# Reading an antibody interface on a bacterial prolyl isomerase

An arginine set in a glycine-rich loop, near a pocket lined with aromatic rings, is the landmark of this site on a bacterial peptidyl-prolyl cis-trans isomerase. The binder is an antibody Fv. Every structure and effect described here comes from computation, not measurement.

Target sequence: MTDSADQYSTLPSGIRYRDEVVGEGESPRPGQWVTVHYTGWLDDQGKPGRKFDSSRDRGDPFQFMIGMGQVISGWDIGVSTMKVGGRRILVLPPEHGYGARGAGGVIPPNATLIFDVELLGLG

Starting design: VH: QVQLVQSGAEVKKPGASVKVSCKASGYTHTDYTINWMRQAPGQGLEWMGWINFINDETKYADKFQGRVTFTLDTSISTAYMELSRLRSDDTAVYYCARLTILGDILDYWGQGTLVTVSS VL: DVVMTQSPLSLPVTLGQPASISCRSSQSLLDDYDKTFLHWYLQKPGQSPQLLIYKVHNHNSGVPDRFSGSGSGTDFTLKISRVEAEDVGVYYCMQDAVEPYTFGQGTKLEIK

This is the structural model for those sequences.
């Protein structure tokens, strides 16, 4: 398994990531509020396919409490090792996304997802 | 902050139709579904189906198939539920609730709309 | 359809005492990726349902630590370690693993 066009790291969970920018701030701790901008796509043969969500399109950063299951597990895991100021591409297998069920006609069953996440702050 | 505001109470006769609105405000985007539930007086909750804001796709519980129609007007972030050929046992409070993609949970519910069907 | 069965249906509790509500599904709510789609709602008198616990044990924002959820497969439990007056209402378990989404019958918690 080699992505010859991209250099991704693979976490023990099977989540793959690539830091576009490694932040200089702190990493989040479980239970902290985090603020991000993100864009999400369905996977298309290792590249971003159909965009299904973006905080940038709304112009409002998204906030969640990390490590608490308020978001899909791929985010709780994949964002936890980012540093403030960082920007990361996450490739989430279905077990860390929406599984066999998918999500309301937006995310198909068994979907791999690609996210671009920028960690803006901790609070 | 997200709010789901529903239209006011309705009184209908058997055989009529009712249309309930559900307006999202405070946070508006097209990447979620609106689910409809109802609760007859003194009874539990019953799921009726959903409509997807992104592509207008609908899913109806079999019990309501053929009598319920979900529509939406994305320009005003409003979903509608129309139930036709009303019977007295359709008397209930009707709720909308959103399911967000990131949270994957029904996290916010409208205040409910009482529909009373009586002859 | 997945049948959700709650027990008890009526739960009078003395202030400050624990309470426990059981929810049983007619089939496993665990998907092929070990996700479990079991949630708890509280409907306070005169209000719409509000999300309390999602995906078995996760607290919704603002939910006090005295609430806890547990369970797996087909058997789930909501516990309140010390009941307060504001906890009065009807508690529903709900699954959205399989359409149609279904709710338990409700458990009415009252202060006796």
């Amino acid at each position: 398994m080699t992505d010859s066009a991209d250099q991704y790291s693979t976490l023990p969970s099977g989540i793959r990531y690539r830091d576009e920018v490694v932040g200089e701030g702190e990493s989040p701790r479980p239970g902290q509020w985090v603020t991000v901008h993100y864009t999400g796509w369905l996977d298309d043969q290792g590249k971003p396919g159909r965009k299904f969500d973006s905080s940038r399109d709304r112009g409002d950063p998204f906030q969640f409490m990390i490590g608490m299951g308020q978001v899909i597990s791929g985010w709780d895991i994949g964002v936890s090792t980012m540093k403030v100021g960082g920007r990361r591409i996450l490739v989430l297998p279905p077990e860390h996304g929406y599984g066999a069920r998918g999500a309301g006609g937006v995310i198909p069953p068994n979907a791999t997802l690609i996210f671009d996440v920028e960690l803006l702050g901790l609070g | 902050q997200v709010q789901l505001v529903q239209s006011g109470a309705e009184v209908k006769k058997p055989g009529a139709s009712v249309k309930v609105s559900c307006k999202a405000s405070g946070y508006t985007h097209t990447d979620y579904t609106i689910n409809w539930m109802r609760q007859a007086p003194g009874q539990g909750l019953e799921w009726m189906g959903w409509i997807n804001f992104i592509n207008d796709e609908t899913k109806y519980a079999d019990k309501f198939q053929g009598r319920v129609t979900f529509t939406l007007d994305t320009s005003i972030s409003t979903a509608y539920m129309e139930l036709s050929r009303l019977r007295s046992d359709d008397t209930a409070v009707y709720y909308c609730a959103r399911l967000t993609i990131l949270g994957d949970i029904l996290d916010y519910w409208g205040q409910g709309t009482l529909v009373t069907v009586s002859s | 359809d997945v049948v959700m069965t709650q027990s008890p249906l009526s739960l009078p509790v003395t202030l400050g005492q624990p309470a426990s509500i059981s929810c049983r599904s007619s089939q496993s709510l665990l998907d092929d990726y070990d996700k479990t789609f079991l949630h708890w709602y509280l409907q306070k008198p005169g209000q719409s349902p509000q999300l309390l616990i999602y995906k078995v044990h996760n607290h919704n924002s603002g939910v006090p630590d005295r609430f806890s959820g547990s369970g797996s497969g087909t058997d789930f439990t909501l516990k309140i370690s010390r009941v307060e007056a504001e906890d009065v209402g009807v508690y529903y378990c709900m699954q959205d693993a399989v359409e149609p989404y279904t709710f338990g019958q409700g458990t009415k918690l009252e202060i006796k």

Heavy- and light-chain residues carry the prefixes H: and L:, and target residues have none. Numbering is sequential along each chain. Each mutant is made from, and compared with, the current lead, initially the starting design.

## The glycine-rich loop and the aromatic pocket

The first mutant combines H:E57S, L:D31S and L:Y33R, and comes out far behind in the prediction. In the lead, L:Y33 lies against P94, E95, G99 and A100 and hydrogen-bonds to N110. L:D31 bonds to the A100 backbone, while H:E57 only grazes G105. Disturbing this hold on the loop may be costly, but the mutant has no reliable pose to confirm it.

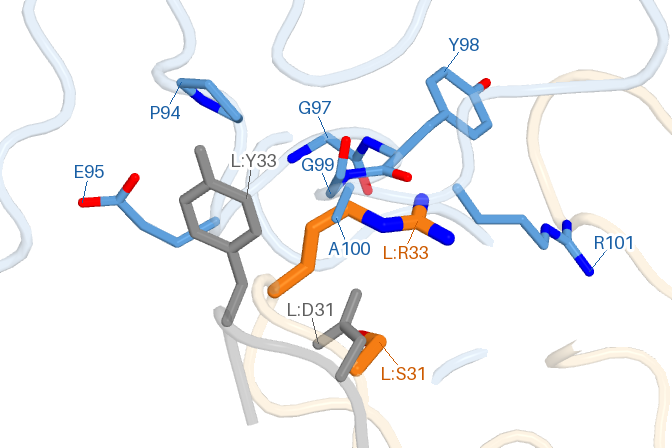
L:Y33R and L:D31S are overlaid on the earlier pose near P94, E95 and A100, with old side chains gray, new ones orange and target residues blue. These views use one predicted model apiece and draw its polar contacts as dashes; a bond that most other predictions lack is treated as absent in the text.

With H:I54N and H:L102M, predicted affinity is essentially unchanged. H:L102, in CDR-H3, sits in the pocket formed by Y38, F62, W75 and F115. Methionine, also nonpolar, reaches the same rings, though the backbone hydrogen bond to I72 disappears. H:N54 gives up packing on V106, while H:D31 gains a salt bridge to R50, so losses and gains may cancel.

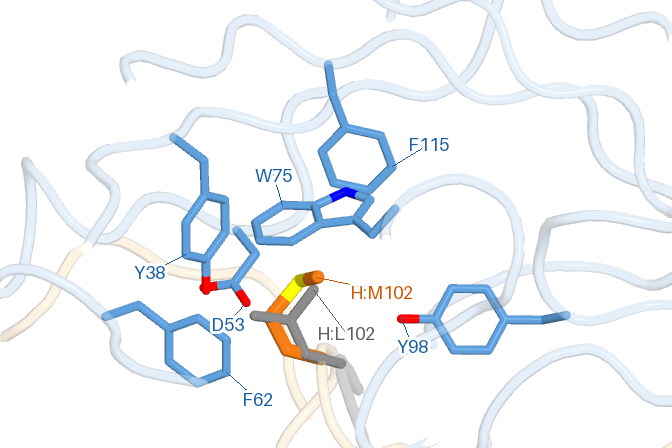
H:L102M is shown among Y38, F62, W75 and F115.

Together, H:L102W, L:S61Y and L:A97W are expected to reduce affinity. All add bulk: in the pocket, at a position with no lasting contact, and beside the landmark R101, respectively. Crowding is conceivable, but the modelled complex is too uncertain to locate a cause.

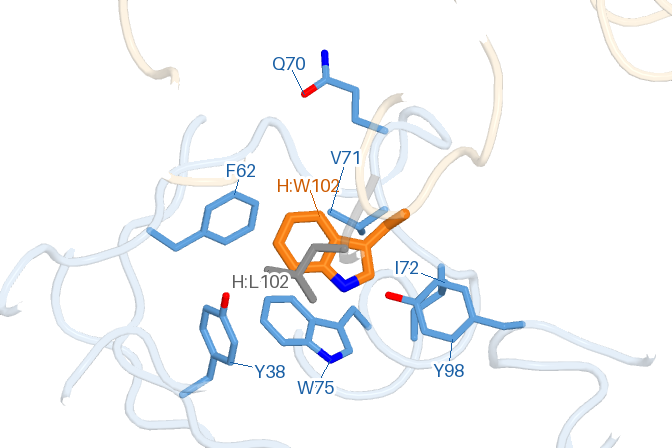
H:L102W appears with Y38, F62, V71 and W75.

The mutant carrying H:Y27F, H:I101T and H:L102V is inferior by the score. H:I101 originally rests against F52, Y98 and V106; the smaller, polar threonine instead meets Y38 and hydrogen-bonds to D53. Valine trades Y38 for V71, and H:F27 lies on Q63 rather than R58. The pose shifts and light-chain bonds to G97 and Q70 disappear, suggesting that the shorter side chains seat the antibody differently.

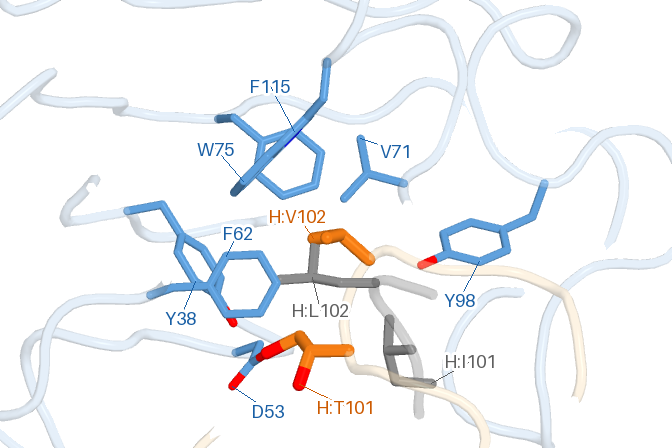
H:L102V and H:I101T are drawn with Y38, D53, F62 and Y98.

Combining H:H29Q, H:L102W and H:D104Y leaves the prediction about level. Glutamine keeps the contact with R58. Tryptophan loses W75 and F115 but hydrogen-bonds to Y38 and leans on F62 and V71. H:Y104 exchanges the salt bridge to R101 for packing and a backbone hydrogen bond. The pocket can evidently accommodate tryptophan in this setting, so its size alone does not explain the earlier loss.

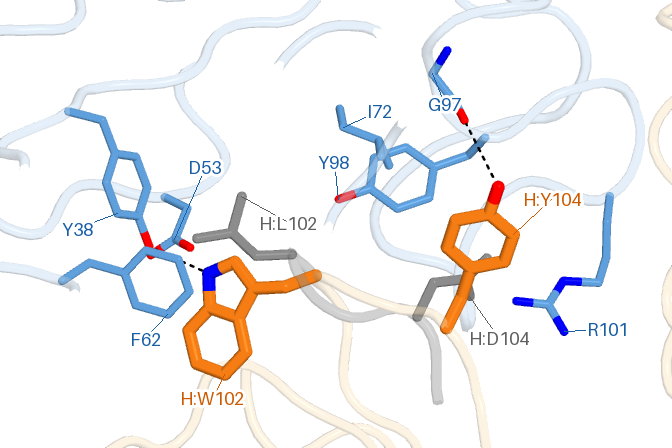
H:L102W and H:D104Y are shown with Y38, F62, Y98 and R101.

A mutant with H:Y27W, H:I101R and L:Y33R is predicted to bind more weakly. It enlarges the ring next to R58 and puts positive charges where isoleucine met F52, Y98 and V106 and where tyrosine covered the loop. Burying a charge is generally expensive, although without a dependable pose that remains conjecture.

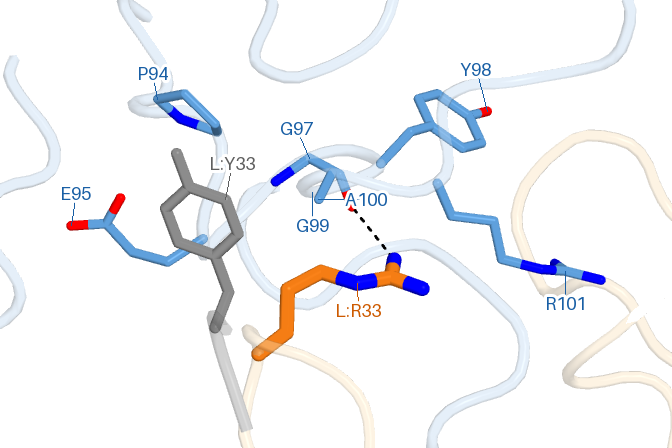
L:Y33R appears beside P94, E95, G99 and A100.

For H:D31L, H:L102Y and L:Y33N, predicted affinity decreases sharply. Leucine cannot form the salt bridge that H:D31 makes with R58, tyrosine brings a hydroxyl to the pocket, and asparagine offers the loop less surface. Any of these could matter, and the new contacts cannot be assigned.

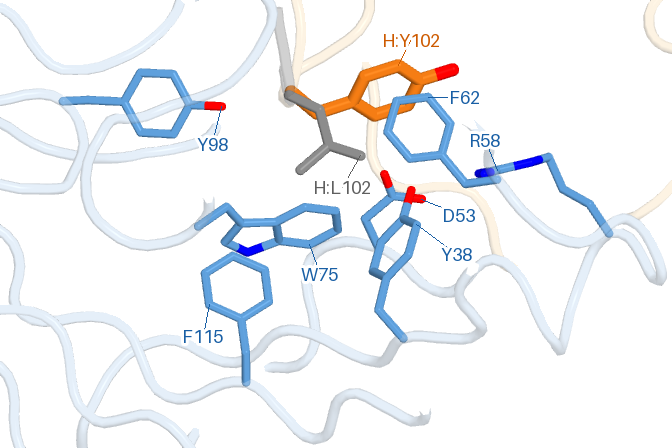
H:L102Y is drawn among Y38, F62, W75 and F115.

The combination of H:Y27W, H:I101V and H:L102H comes out behind in the prediction. Valine shortens the side chain facing F52 and V106, and histidine makes the pocket residue more polar. Poorer nonpolar packing is plausible, but no trustworthy pose emerges and H:Y27W may contribute. The starting design remains the current lead.

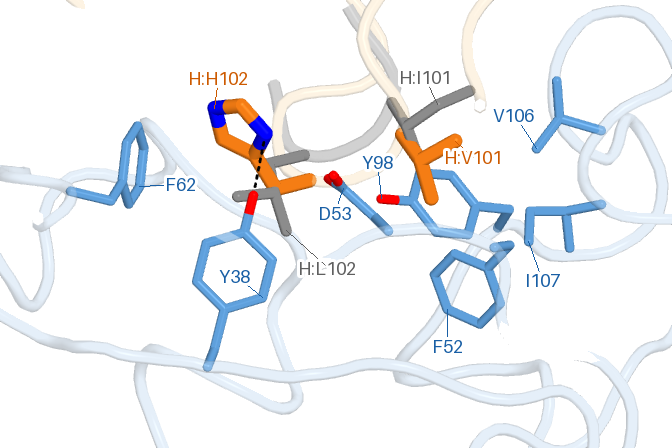
H:L102H and H:I101V are shown with Y38, F52, F62 and V106.

## CDR-H1 and the rim around D53

H:D31T paired with L:D96N makes little difference to the score. H:D31 pairs with R58 but also lies close to D53, another negative charge. Neutral threonine hydrogen-bonds to D53 and the F52 backbone instead. Meanwhile, L:N96 keeps its backbone bond to R101 but loses the salt bridge, which may offset any benefit.

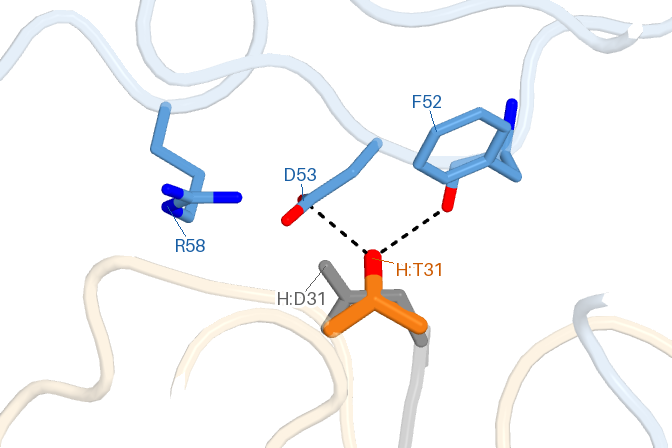
H:D31T appears with F52, D53 and R58.

H:D31T paired with H:Y27N comes out ahead in the prediction and becomes the current lead. Threonine makes the same hydrogen bonds, and H:H29 again gains a backbone bond to R58 and packing against D60. H:N27 gives up the tyrosine's contact with R58. Relieving repulsion while keeping L:D96 is a reasonable explanation, though neither replacement is tested alone.

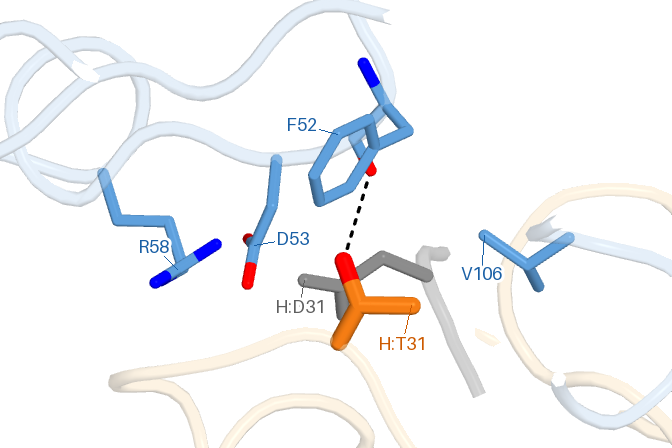
H:D31T is drawn near F52, D53, R58 and V106.

Adding H:H29N, H:T31S and L:N58L is expected to enhance affinity, and all three are carried forward. H:N29 retains the contacts with R58 and D60 and adds a hydrogen bond to the P61 backbone. Serine still bonds to D53 but no longer to F52, and L:L58, like its predecessor, only brushes M68 and G69. The P61 bond may help, but these mixed changes do not clearly explain the gain.

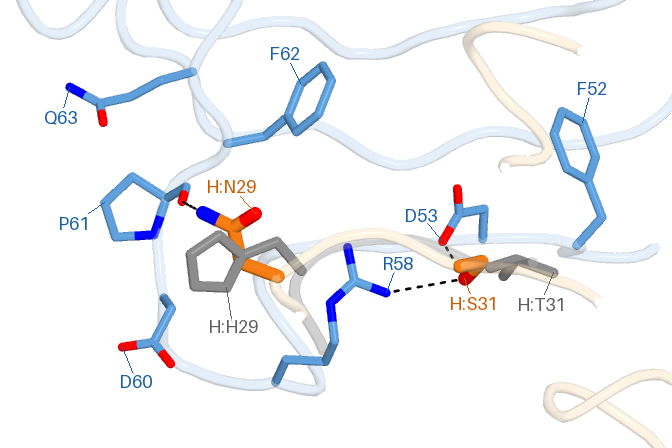
H:H29N and H:T31S are shown with D53, R58, D60 and P61.

## Around the pocket mouth

The mutant with H:N29L, H:G103R and L:Y33L is predicted to bind more tightly and becomes the current lead. Where glycine scarcely reached Q70 and V71, the long arginine lies against F62 and hydrogen-bonds to Q70 and the Q63 backbone. L:L33 covers E95, Y98 and G99 without the N110 bond, while H:L29 lets go of the rim. Arginine's reach is an attractive explanation, but the pose also shifts, so the credit belongs to the set.

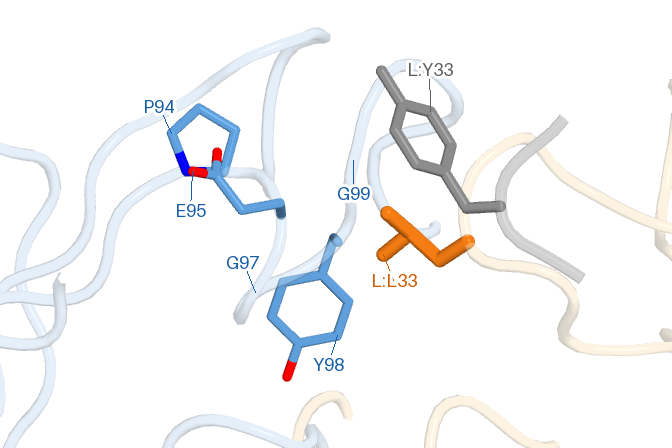
L:Y33L appears near E95, Y98 and G99, with the old binder overlaid on the new pose.

Predicted affinity holds roughly steady with H:S31T, H:Y32G and L:F37M, which are not kept. Threonine preserves the hydrogen bond to D53, and methionine takes over phenylalanine's packing against R101. Glycine removes a ring from R58, perhaps balanced by a new salt bridge between L:D31 and R101.

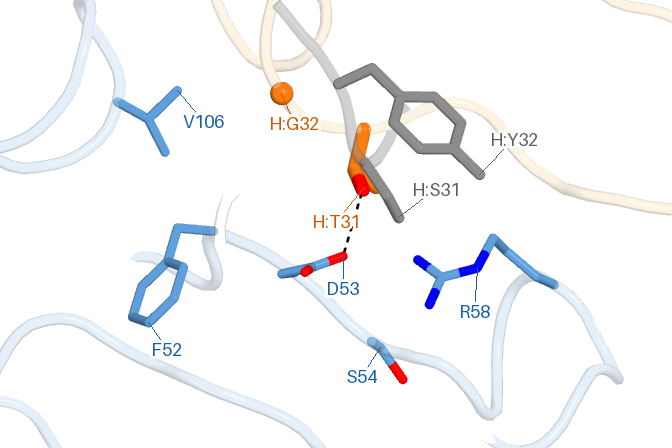
H:S31T and H:Y32G are drawn with F52, D53 and R58.

Introducing H:N52W, L:D32N and L:L33Y gives a mutant that is far inferior by the score. Tryptophan still touches V106 but loses asparagine's hydrogen bond to the G105 backbone, and nearby H:I54 leaves R50 and V106. L:N32 loses the bond to the A100 backbone. Tyrosine recovers its earlier loop contacts, so the lost backbone bonds seem likelier causes.

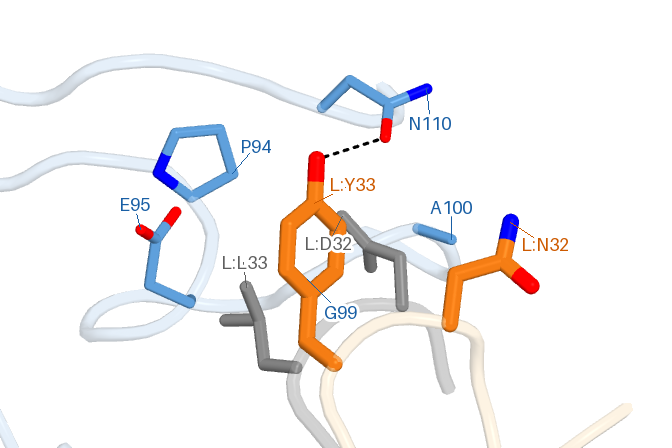
L:L33Y and L:D32N are shown near P94, A100 and N110, with the old binder overlaid on the new pose.

H:N52L with H:R103W is expected to reduce affinity greatly. Both newcomers find packing partners, leucine at G105 and V106 and tryptophan at F62 and Q70. However, the hydrogen bonds to G105, Q63 and Q70 vanish, H:I54 leaves V106, and H:L102 loses F115. Nonpolar contact seems a poor substitute for polar bonds at one or both positions.

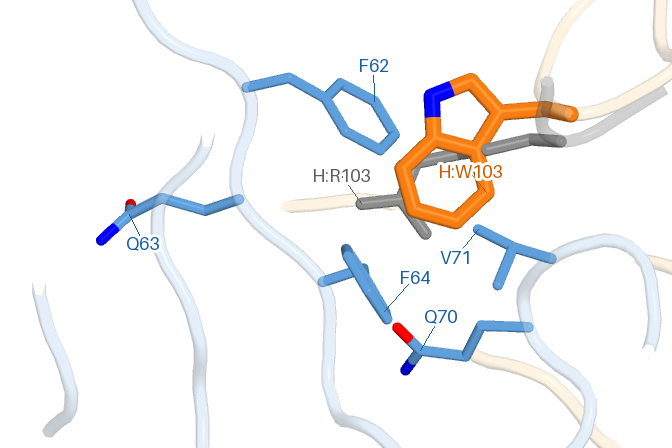
H:R103W appears beside F62, Q63 and Q70.

With H:N27Y and H:L102M, the prediction is about even and the lead stays. Neither H:N27 nor H:Y27 holds a lasting contact here. Methionine again meets the same aromatic rings as leucine, adding V71 without evident benefit.

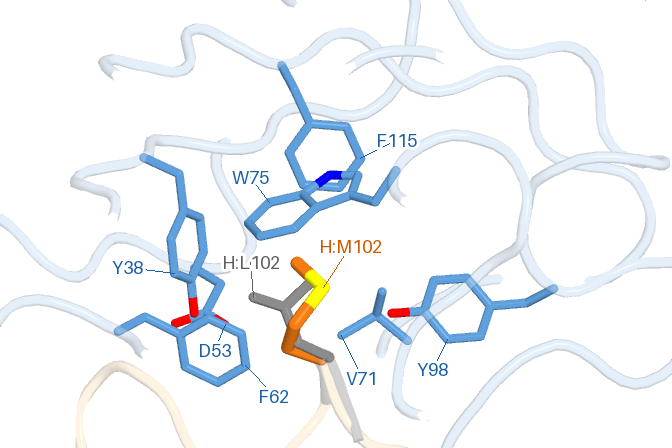
H:L102M is drawn among Y38, F62, V71, W75 and F115.

## The whole interface

The best design comes out far ahead of the start in the prediction, with a confidently modelled interface. Relative to the start, it carries H:Y27N, H:H29L, H:D31S, H:G103R, L:Y33L and L:N58L.

Final design: VH: QVQLVQSGAEVKKPGASVKVSCKASGNTLTSYTINWMRQAPGQGLEWMGWINFINDETKYADKFQGRVTFTLDTSISTAYMELSRLRSDDTAVYYCARLTILRDILDYWGQGTLVTVSS VL: DVVMTQSPLSLPVTLGQPASISCRSSQSLLDDLDKTFLHWYLQKPGQSPQLLIYKVHLHNSGVPDRFSGSGSGTDFTLKISRVEAEDVGVYYCMQDAVEPYTFGQGTKLEIK

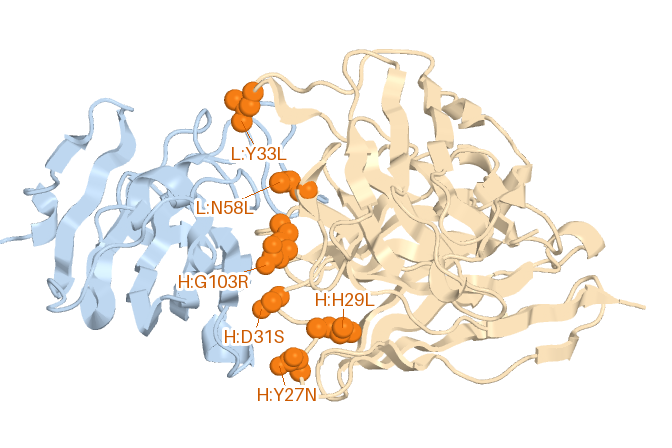
The final complex shows the target in pale blue and the binder in pale orange, with side chains that differ from the start as orange spheres.

The predictions favor a nonpolar center: H:I101 against F52, V106 and I107, and leucine or methionine at H:102 in the aromatic pocket. Around it they favor hydrogen bonding, with serine or threonine at H:31 facing D53, arginine at H:103 reaching Q63 and Q70, and H:N52 and L:D32 holding the backbone of the glycine-rich loop. H:W50 and L:L33 cover that loop, while the acidic H:D104 and L:D96 pair with R101.

Because the replacements come in groups, the cautions are inferences. The predictions lean against an acid beside D53, a smaller or charged residue at H:101, arginine or asparagine at L:33, and trading the hydrogen bonds of H:N52 or H:R103 for nonpolar bulk.